Changing a minibinder against RNA polymerase subunit sigma-24

The target was RNA polymerase subunit sigma-24 from the Bacteroidota/Chlorobiota group.

Target sequence: MHFASDEDLLTRIRSGSDQAFTELYNKYRRRLLAYCYRLLQDPIAAEDVVQIAFQRAFESLSSLDKPELFFYWLFSIARNEVYGRIRKTRRNGTPISIEEEDIWADETPHDQVVRKETSEIVQLLLNQLKVEYREVLVLRQYDKLSYAEIAAITGDTVSSVESRLFKARKALAKKLAPYFV

Starting binder: SKEEELEELLEFLVDLAFRYLERIANNPENRAEIVREARNEAREFLEERLAASPEVREEFERLAEEGRRERRR

This is the structural model for those sequences.
């Protein structure tokens, strides 16, 4: 499905268009949900954060100066909610990790035999990384964002993002190396 | 430098892992074949790069040993 540009949609939303609002929501909802889910590992919480992020974005739309920045601004709002929830979970002692079996619960019996293969292990190992490392890998590898685009979402410098990506890659590669040597 | 060579090696392995994860997601019925291809590509790349640089080889093997210990039980 082709979507209108963010500039067109935001102009129409500011003029009161419910259709433009729905179109912008549908343009980014699945991608934002995937980001939130990969960090929270809780589908109910991830959907809740998506709803909150869009609500906050539209309530504060006058704060967005440049329509081309809407994507990064939306993700930064969602990111703040994600990390707020992670901090609460850590204070309450509830773990944010998920067990290996939960990740692969919908596999066939044949797939269960092969789920120790390298790619199944990568997905599990990615989820074992601390959330800050997992985030930069998710944004870089799934969302295909440049270092500058990631920095816009996280509020860090480009240099800080580069350093964090190196550390995240090293952490993941350390977990992967035994399966390739 | 050794550090730059290690960084390039680690980036390749991570990019390879994500490429093959995407292929599996799009072709789950071929998972076993895709995983086998990933391991072969990784092995060929590692053999070539580690043979060329004994220092990078030592550091990579240290990372692998650390990874085994962290999996522990």
């Amino acid at each position: 499905m082709h979507f209108a540009s963010d500039e067109d949609l935001l102009t129409r939303i500011r003029s009161g268009s419910d259709q433009a609002f729905t179109e912008l929501y549908n343009k980014y909802r699945r991608r934002l949900l995937a980001y939130c889910y990969r960090l929270l590992q809780d589908p109910i919480a991830a959907e809740d954060v998506v709803q909150i992020a869009f609500q906050r974005a539209f309530e504060s739309l006058s704060s967005l100066d440049k329509p081309e920045l809407f994507f990064y601004w939306l993700f930064s709002i969602a990111r703040n909610e994600v990390y707020g929830r992670i901090r609460k979970t850590r204070r309450n002692g509830t773990p944010i990790s998920i067990e290996e079996e939960d990740i692969w619960a919908d596999e066939t019996p044949h797939d269960q035999v092969v789920r120790k293969e390298t790619s199944e292990i990568v997905q599990l190992l990615l989820n074992q990384l601390k959330v800050e490392y997992r985030e930069v890998l998710v944004l870089r590898q799934y969302d295909k964002l440049s270092y500058a685009e990631i920095a816009a979402i996280t509020g860090d410098t480009v240099s800080s993002v580069e350093s964090r990506l190196f550390k995240a890659r090293k952490a993941l590669a350390k977990k992967l190396a035994p399966y390739f040597v | 430098s050794k550090e730059e060579e290690l960084e390039e090696l680690l980036e390749f392995l991570v990019d390879l892992a994500f490429r093959y994860l995407e292929r599996i997601a799009n072709n789950p019925e071929n998972r076993a074949e895709i995983v086998r291809e990933a391991r072969n590509e990784a092995r060929e790349f590692l053999e070539e790069r580690l043979a060329a640089s004994p220092e990078v080889r030592e550091e990579f093997e240290r990372l692998a040993e650390e990874g085994r210990r962290e999996r522990r039980r």

All structures and binding outcomes here are computed predictions, with no experimental measurements behind them.

The first step was F18L/G67A. In the binder's first helix, F18 lay against target L126, Q141 and Y142; in its third, G67 grazed target K174 and P178. The predicted call was much worse. A67 sat closer against its neighbors, but L18 no longer reached L126, suggesting that leucine underfilled the ring's site.

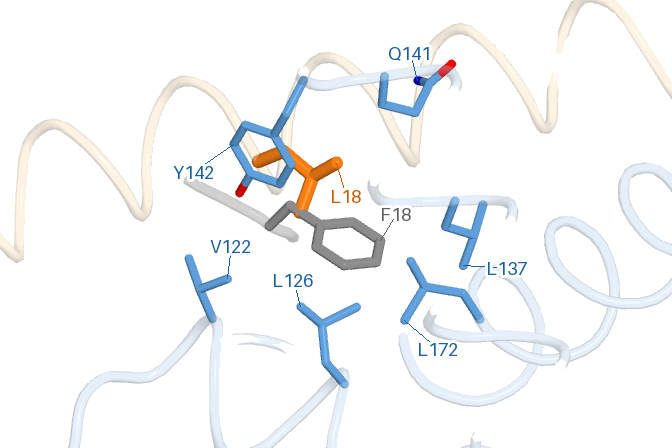
F18→L near target L126, Q141 and Y142, with the old side chain gray, the new one orange and target residues blue. Only one of the repeated predictions is pictured each time, with dashes for its possible hydrogen bonds; the text goes by what most predictions agree on, which may be fewer bonds.

Next, F18L/L63N paired that change with one at L63, a third-helix residue resting on target K170 and K174. The consequence was a large loss in predicted binding. L18 again missed L126, and N63 kept only K174. Both changes removed nonpolar surface, so either could have been responsible.

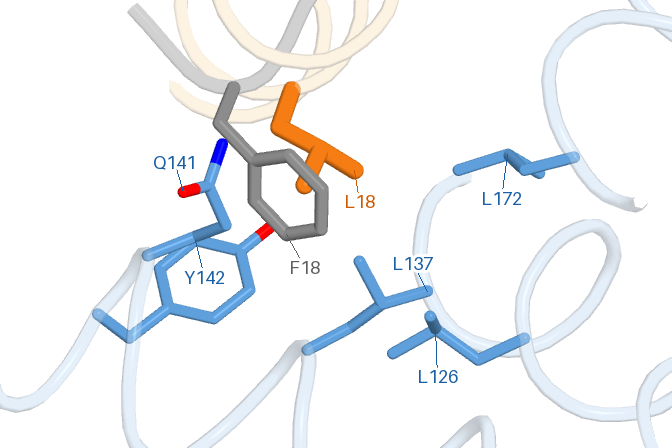
F18→L beside target L126, Q141 and Y142.

L63F/R68Q changed the same leucine along with R68, which leaned on target P178. The variant showed reduced binding in the model. Q68 retained P178, while F63 added target A173 and A177 to its contacts. Binder L10 lost target K170, so the ring may have disturbed nearby packing.

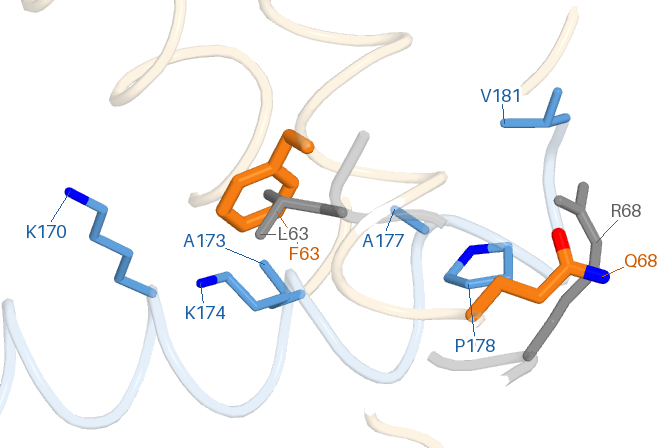
L63→F/R68→Q near target K170, A173, K174, A177 and P178.

L21I/E59R/E66D involved L21, which touched target V122, E59, which brushed target K170, and E66, salt-bridged to target K174. With these changes, predicted binding weakened. I21 kept V122, but R59 found no steady partner and the shorter D66 lost the bridge. Poorer charge pairing with the lysines was one plausible cause.

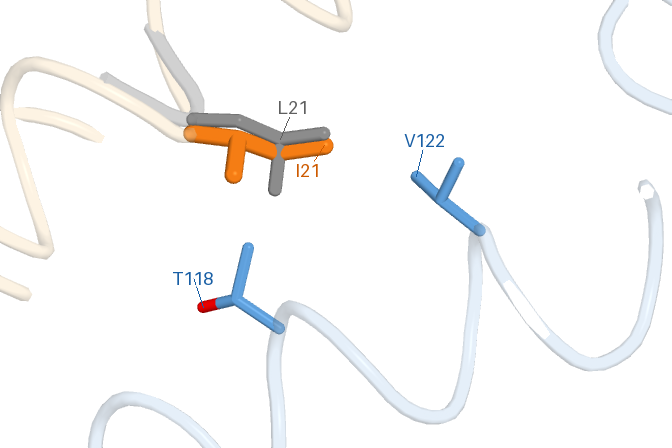
L21→I near target T118 and V122, with the old binder superimposed on the new pose.

R31K, in the second helix, replaced an arginine lying against target D111 and V114. The predicted call was no real difference. K31 had no lasting contact with the target, implying that the arginine's contacts had contributed little.

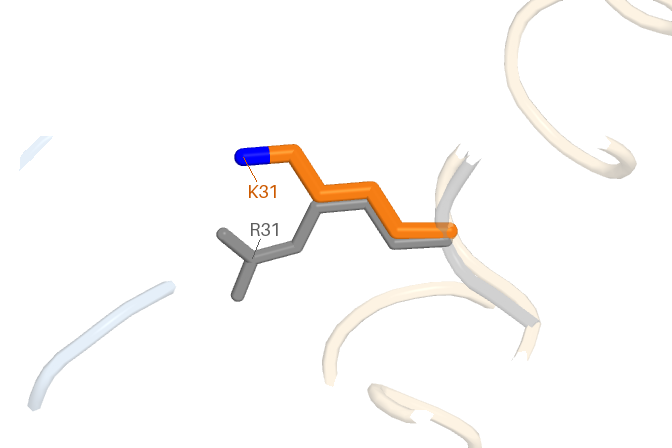
R31→K, with the old binder superimposed on the new pose and no target residue near enough to draw.

In L10A/A32P, the first-helix leucine had rested on target K170 and A173, while A32 had no regular partner. The result was a loss in computed binding. A10 only skimmed the surface, and binder L63 also let go of K170. Alanine probably left a gap, although proline could also have strained the second helix.

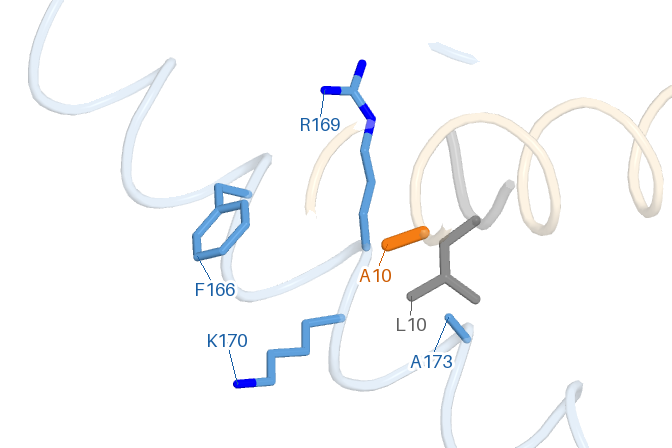
L10→A facing target F166, R169, K170 and A173.

E7Y/A17L/R39F enlarged E7, which touched target F166, and A17, which grazed target L176, and replaced R39, at the fringe of target Y179 and F180. Predicted binding was essentially unchanged. The binder settled differently, with Y7 hydrogen-bonding to target Y147 and R169, L17 against L176, and F39 against Y179 and F180. The contacts did not explain the lack of gain.

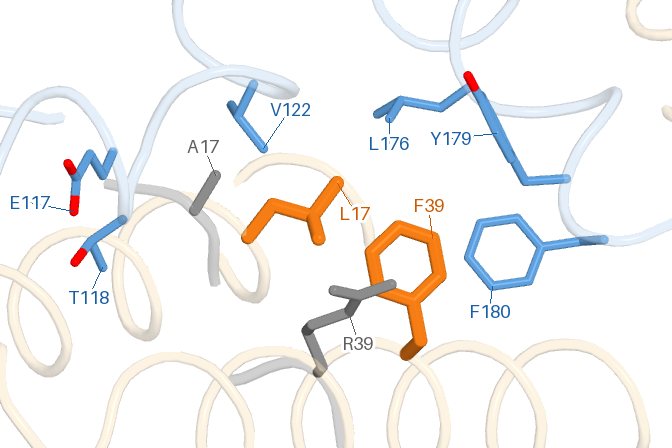
R39→F/A17→L near target L176, Y179 and F180.

L63T/G67M returned to the leucine on target K170 and K174 and the glycine near target K174 and P178. Predicted binding fell sharply. No reliable placement emerged, leaving no contacts to interpret. Threonine suits helices poorly, and methionine may have been too bulky for the glycine's space.

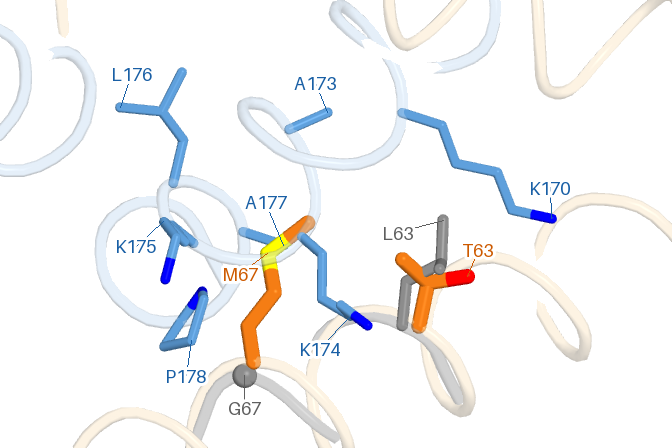
G67→M/L63→T near target K170, K174 and P178, with the variant overlaid on the earlier design's pose.

L21F changed only the leucine beside target V122. The predicted call was better, and this became the working design. F21 kept V122, while binder A17 and F18 gained target L176 and L172. Binder E59 formed a salt bridge to target K170 as E66 lost its own. The larger ring probably seated the first helix better on this nonpolar surface.

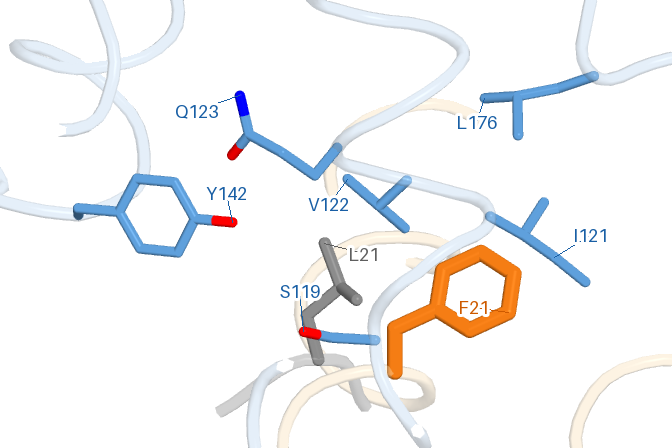
L21→F among target I121, V122, Y142 and L176.

L63F was then tried alone, replacing a leucine that now touched target K170, A173 and K174. It brought a large loss in predicted binding. F63 again reached target A177, but the new E59 salt bridge disappeared and binder E70 packed less closely against K174. The ring seemed to fit badly despite touching more.

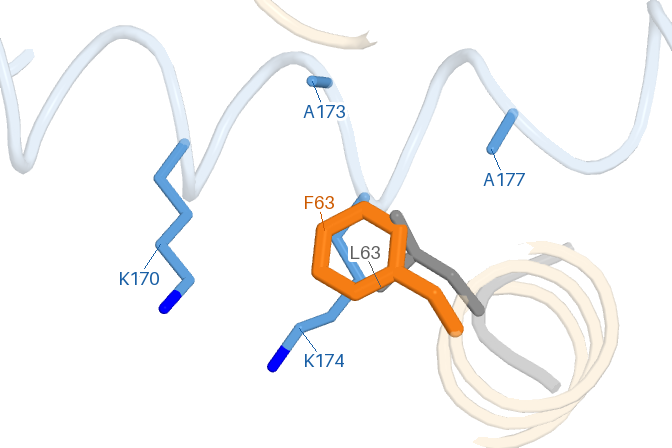
L63→F near target K170, A173, K174 and A177, with the old binder superimposed on the new pose.

F18I/R68I/R73E altered F18, by then nestled among target V122, L126, Q141, Y142 and L172, along with R68 on target P178 and the free terminal R73. The variant showed greatly reduced binding in the model. The binder moved, and although I68 retained P178, I18 kept only Q141 and Y142. Losing the ring's nonpolar partners was the likeliest cause.

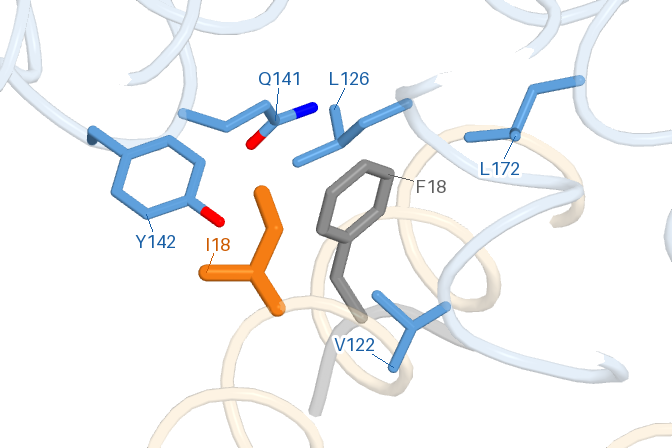
F18→I amid target V122, L126, Q141, Y142 and L172.

L6G/D15R changed two first-helix residues: L6 brushed target F166, and D15 hydrogen-bonded to target Q141. Predicted binding was severely weakened. G6 lost contact, R15 made no such hydrogen bond, and the salt bridge from binder E11 to target R169 vanished. Lost polar pairing and a helix loosened by glycine could both have contributed.

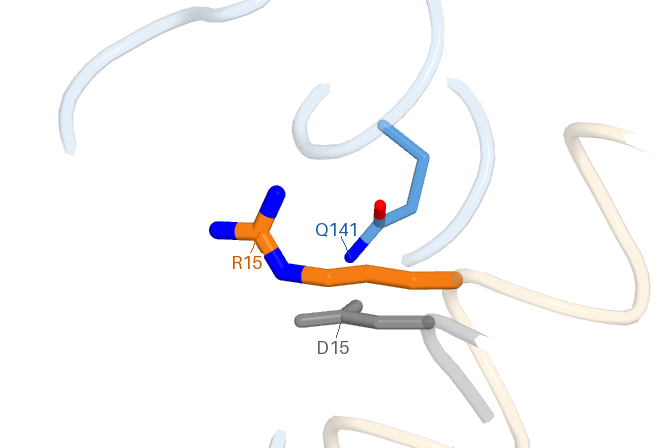
D15→R beside target Q141.

E7A/F60Y replaced the glutamate on target F166 and the third-helix ring on target A177 and V181. The predicted call was better, and both changes entered the working design. Both positions kept their partners, binder L6 closed onto F166, and binder R39 hydrogen-bonded to the backbone of target W104. Removing a charge beside F166 may have helped, but neither change was tested alone.

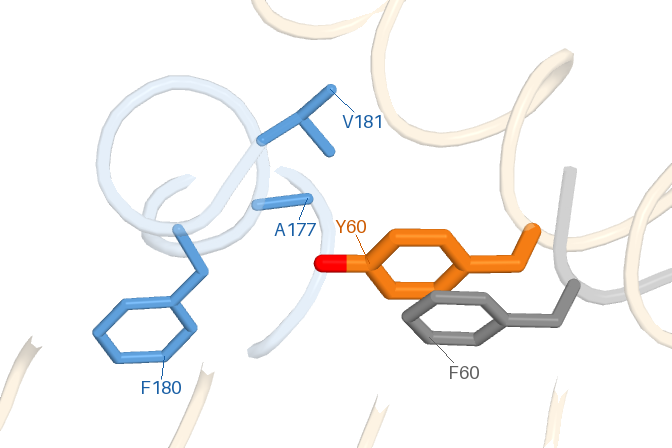
F60→Y near target A177, F180 and V181.

L6V/F18Y/E22Y involved L6 on target F166, F18 on target L126, Q141 and Y142, and E22, a loop residue with no steady partner. The consequence was a large predicted loss. The model could not place this binder dependably. A hydroxyl might have been unwelcome in the snug site around position 18, though that remained conjecture.

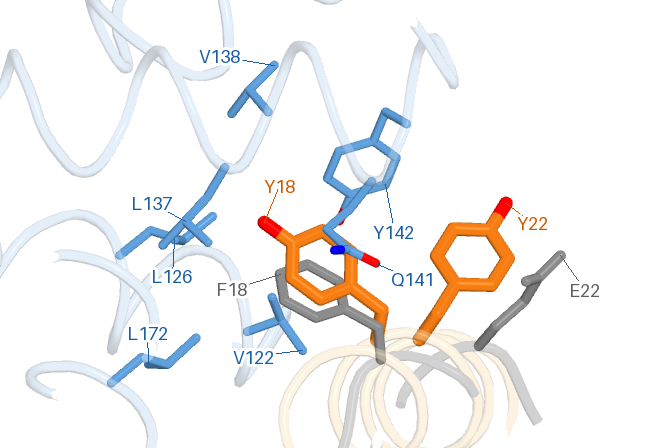
F18→Y/E22→Y near target V122, L126, Q141 and Y142.

Y60W/L63H/E70M changed the third helix, where Y60 touched target A177 and V181, L63 touched target K170, A173 and K174, and E70 was salt-bridged to K174. The variant showed far weaker computed binding. W60 made only glancing contacts, H63 kept just K170, and M70 could not form the bridge. The new rings probably sat poorly against the target helix.

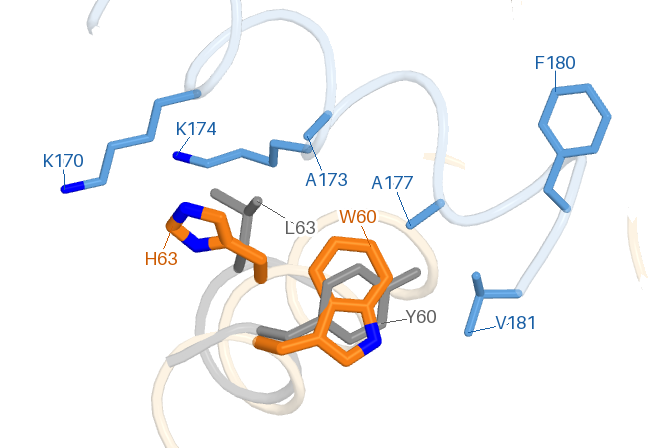
L63→H/Y60→W near target K170, A173, K174, A177 and V181.

E22R/I24N/E66Q changed the unpartnered E22, its loop neighbor I24 on target T118, and E66 on target K174. Predicted binding improved, and all three changes were carried forward. The binder repositioned, with R22 against target E120, V122 and Y142, N24 grazing target S119, and Q66 still on K174. Binder F21 left target I103, W104 and L125 for I121, adding a backbone hydrogen bond there. Placing a positive side chain near E120 may have encouraged this arrangement.

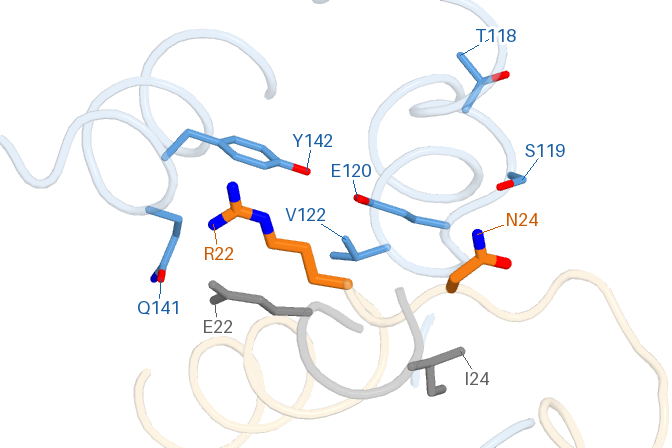
E22→R/I24→N near target T118, S119, E120, V122 and Y142.

E70D shortened the acid salt-bridged to target K174. The predicted call was about the same, so E70 stayed. D70 scarcely reached the lysine, suggesting that this bridge was worth little.

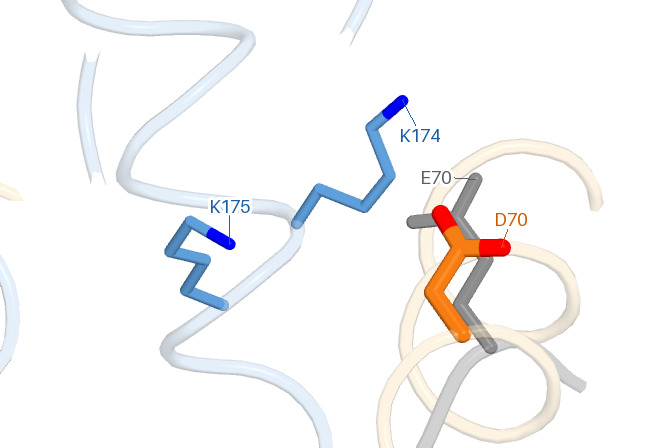
E70→D beside target K174 and K175.

L10Y/R22N/R68M replaced L10 on target F166 and K170, R22 on target E120, V122 and Y142, and R68 on target P178 and V181. Predicted binding suffered a large loss. Y10 added target R169 and A173, but N22 kept only Y142, M68 disengaged, and binder F21 lost target I121. The earlier arrangement around the loop appeared to have come undone, though no single change could be blamed.

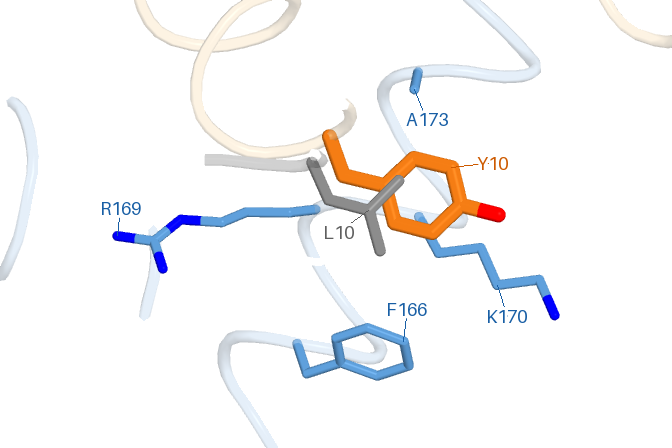
L10→Y facing target F166, R169, K170 and A173.

The best design overall was E7A/L21F/E22R/I24N/F60Y/E66Q. It had a confidently modelled interface and was predicted to bind far better than the starting binder.

Final binder: SKEEELAELLEFLVDLAFRYFRRNANNPENRAEIVREARNEAREFLEERLAASPEVREEYERLAEQGRRERRR

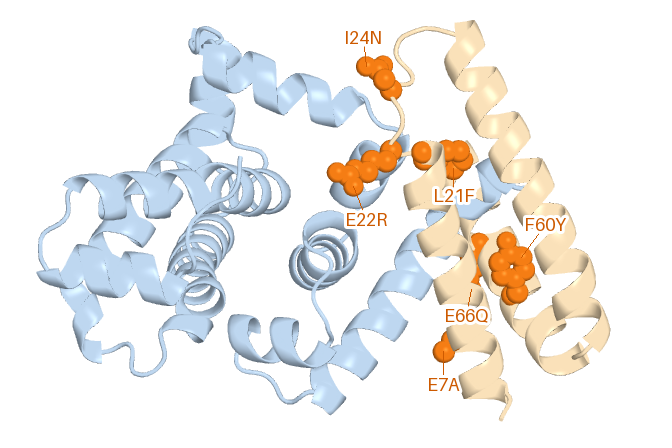
The final complex, with the target pale blue, the binder pale orange and side chains that differ from the start shown as orange spheres.

For this target, the predictions favored a largely nonpolar first helix with phenylalanine at binder positions 18 and 21. F18 lay against target V122, L126, Q141 and Y142, while F21 spanned target I121, V122, L176, Y179 and F180. Every variant replacing F18 fared much worse, though always with other changes present. Binder L6, A7 and L10 covered target F166, and V14 met target L172. Around them, the favored design kept acids at 11 and 15 for target R169 and Q141, and a long basic side chain at 22 near target E120.

On the third helix, the predictions favored leucine at 63 against target K170 and K174, where phenylalanine alone was costly and variants with polar residues also lost. The original arginine contacts at 31 and the salt bridge from 70 seemed dispensable. The predictions argued against shrinking or otherwise replacing F18, against a ring at 63, and against assuming that a side chain touching more of the target must fit it better.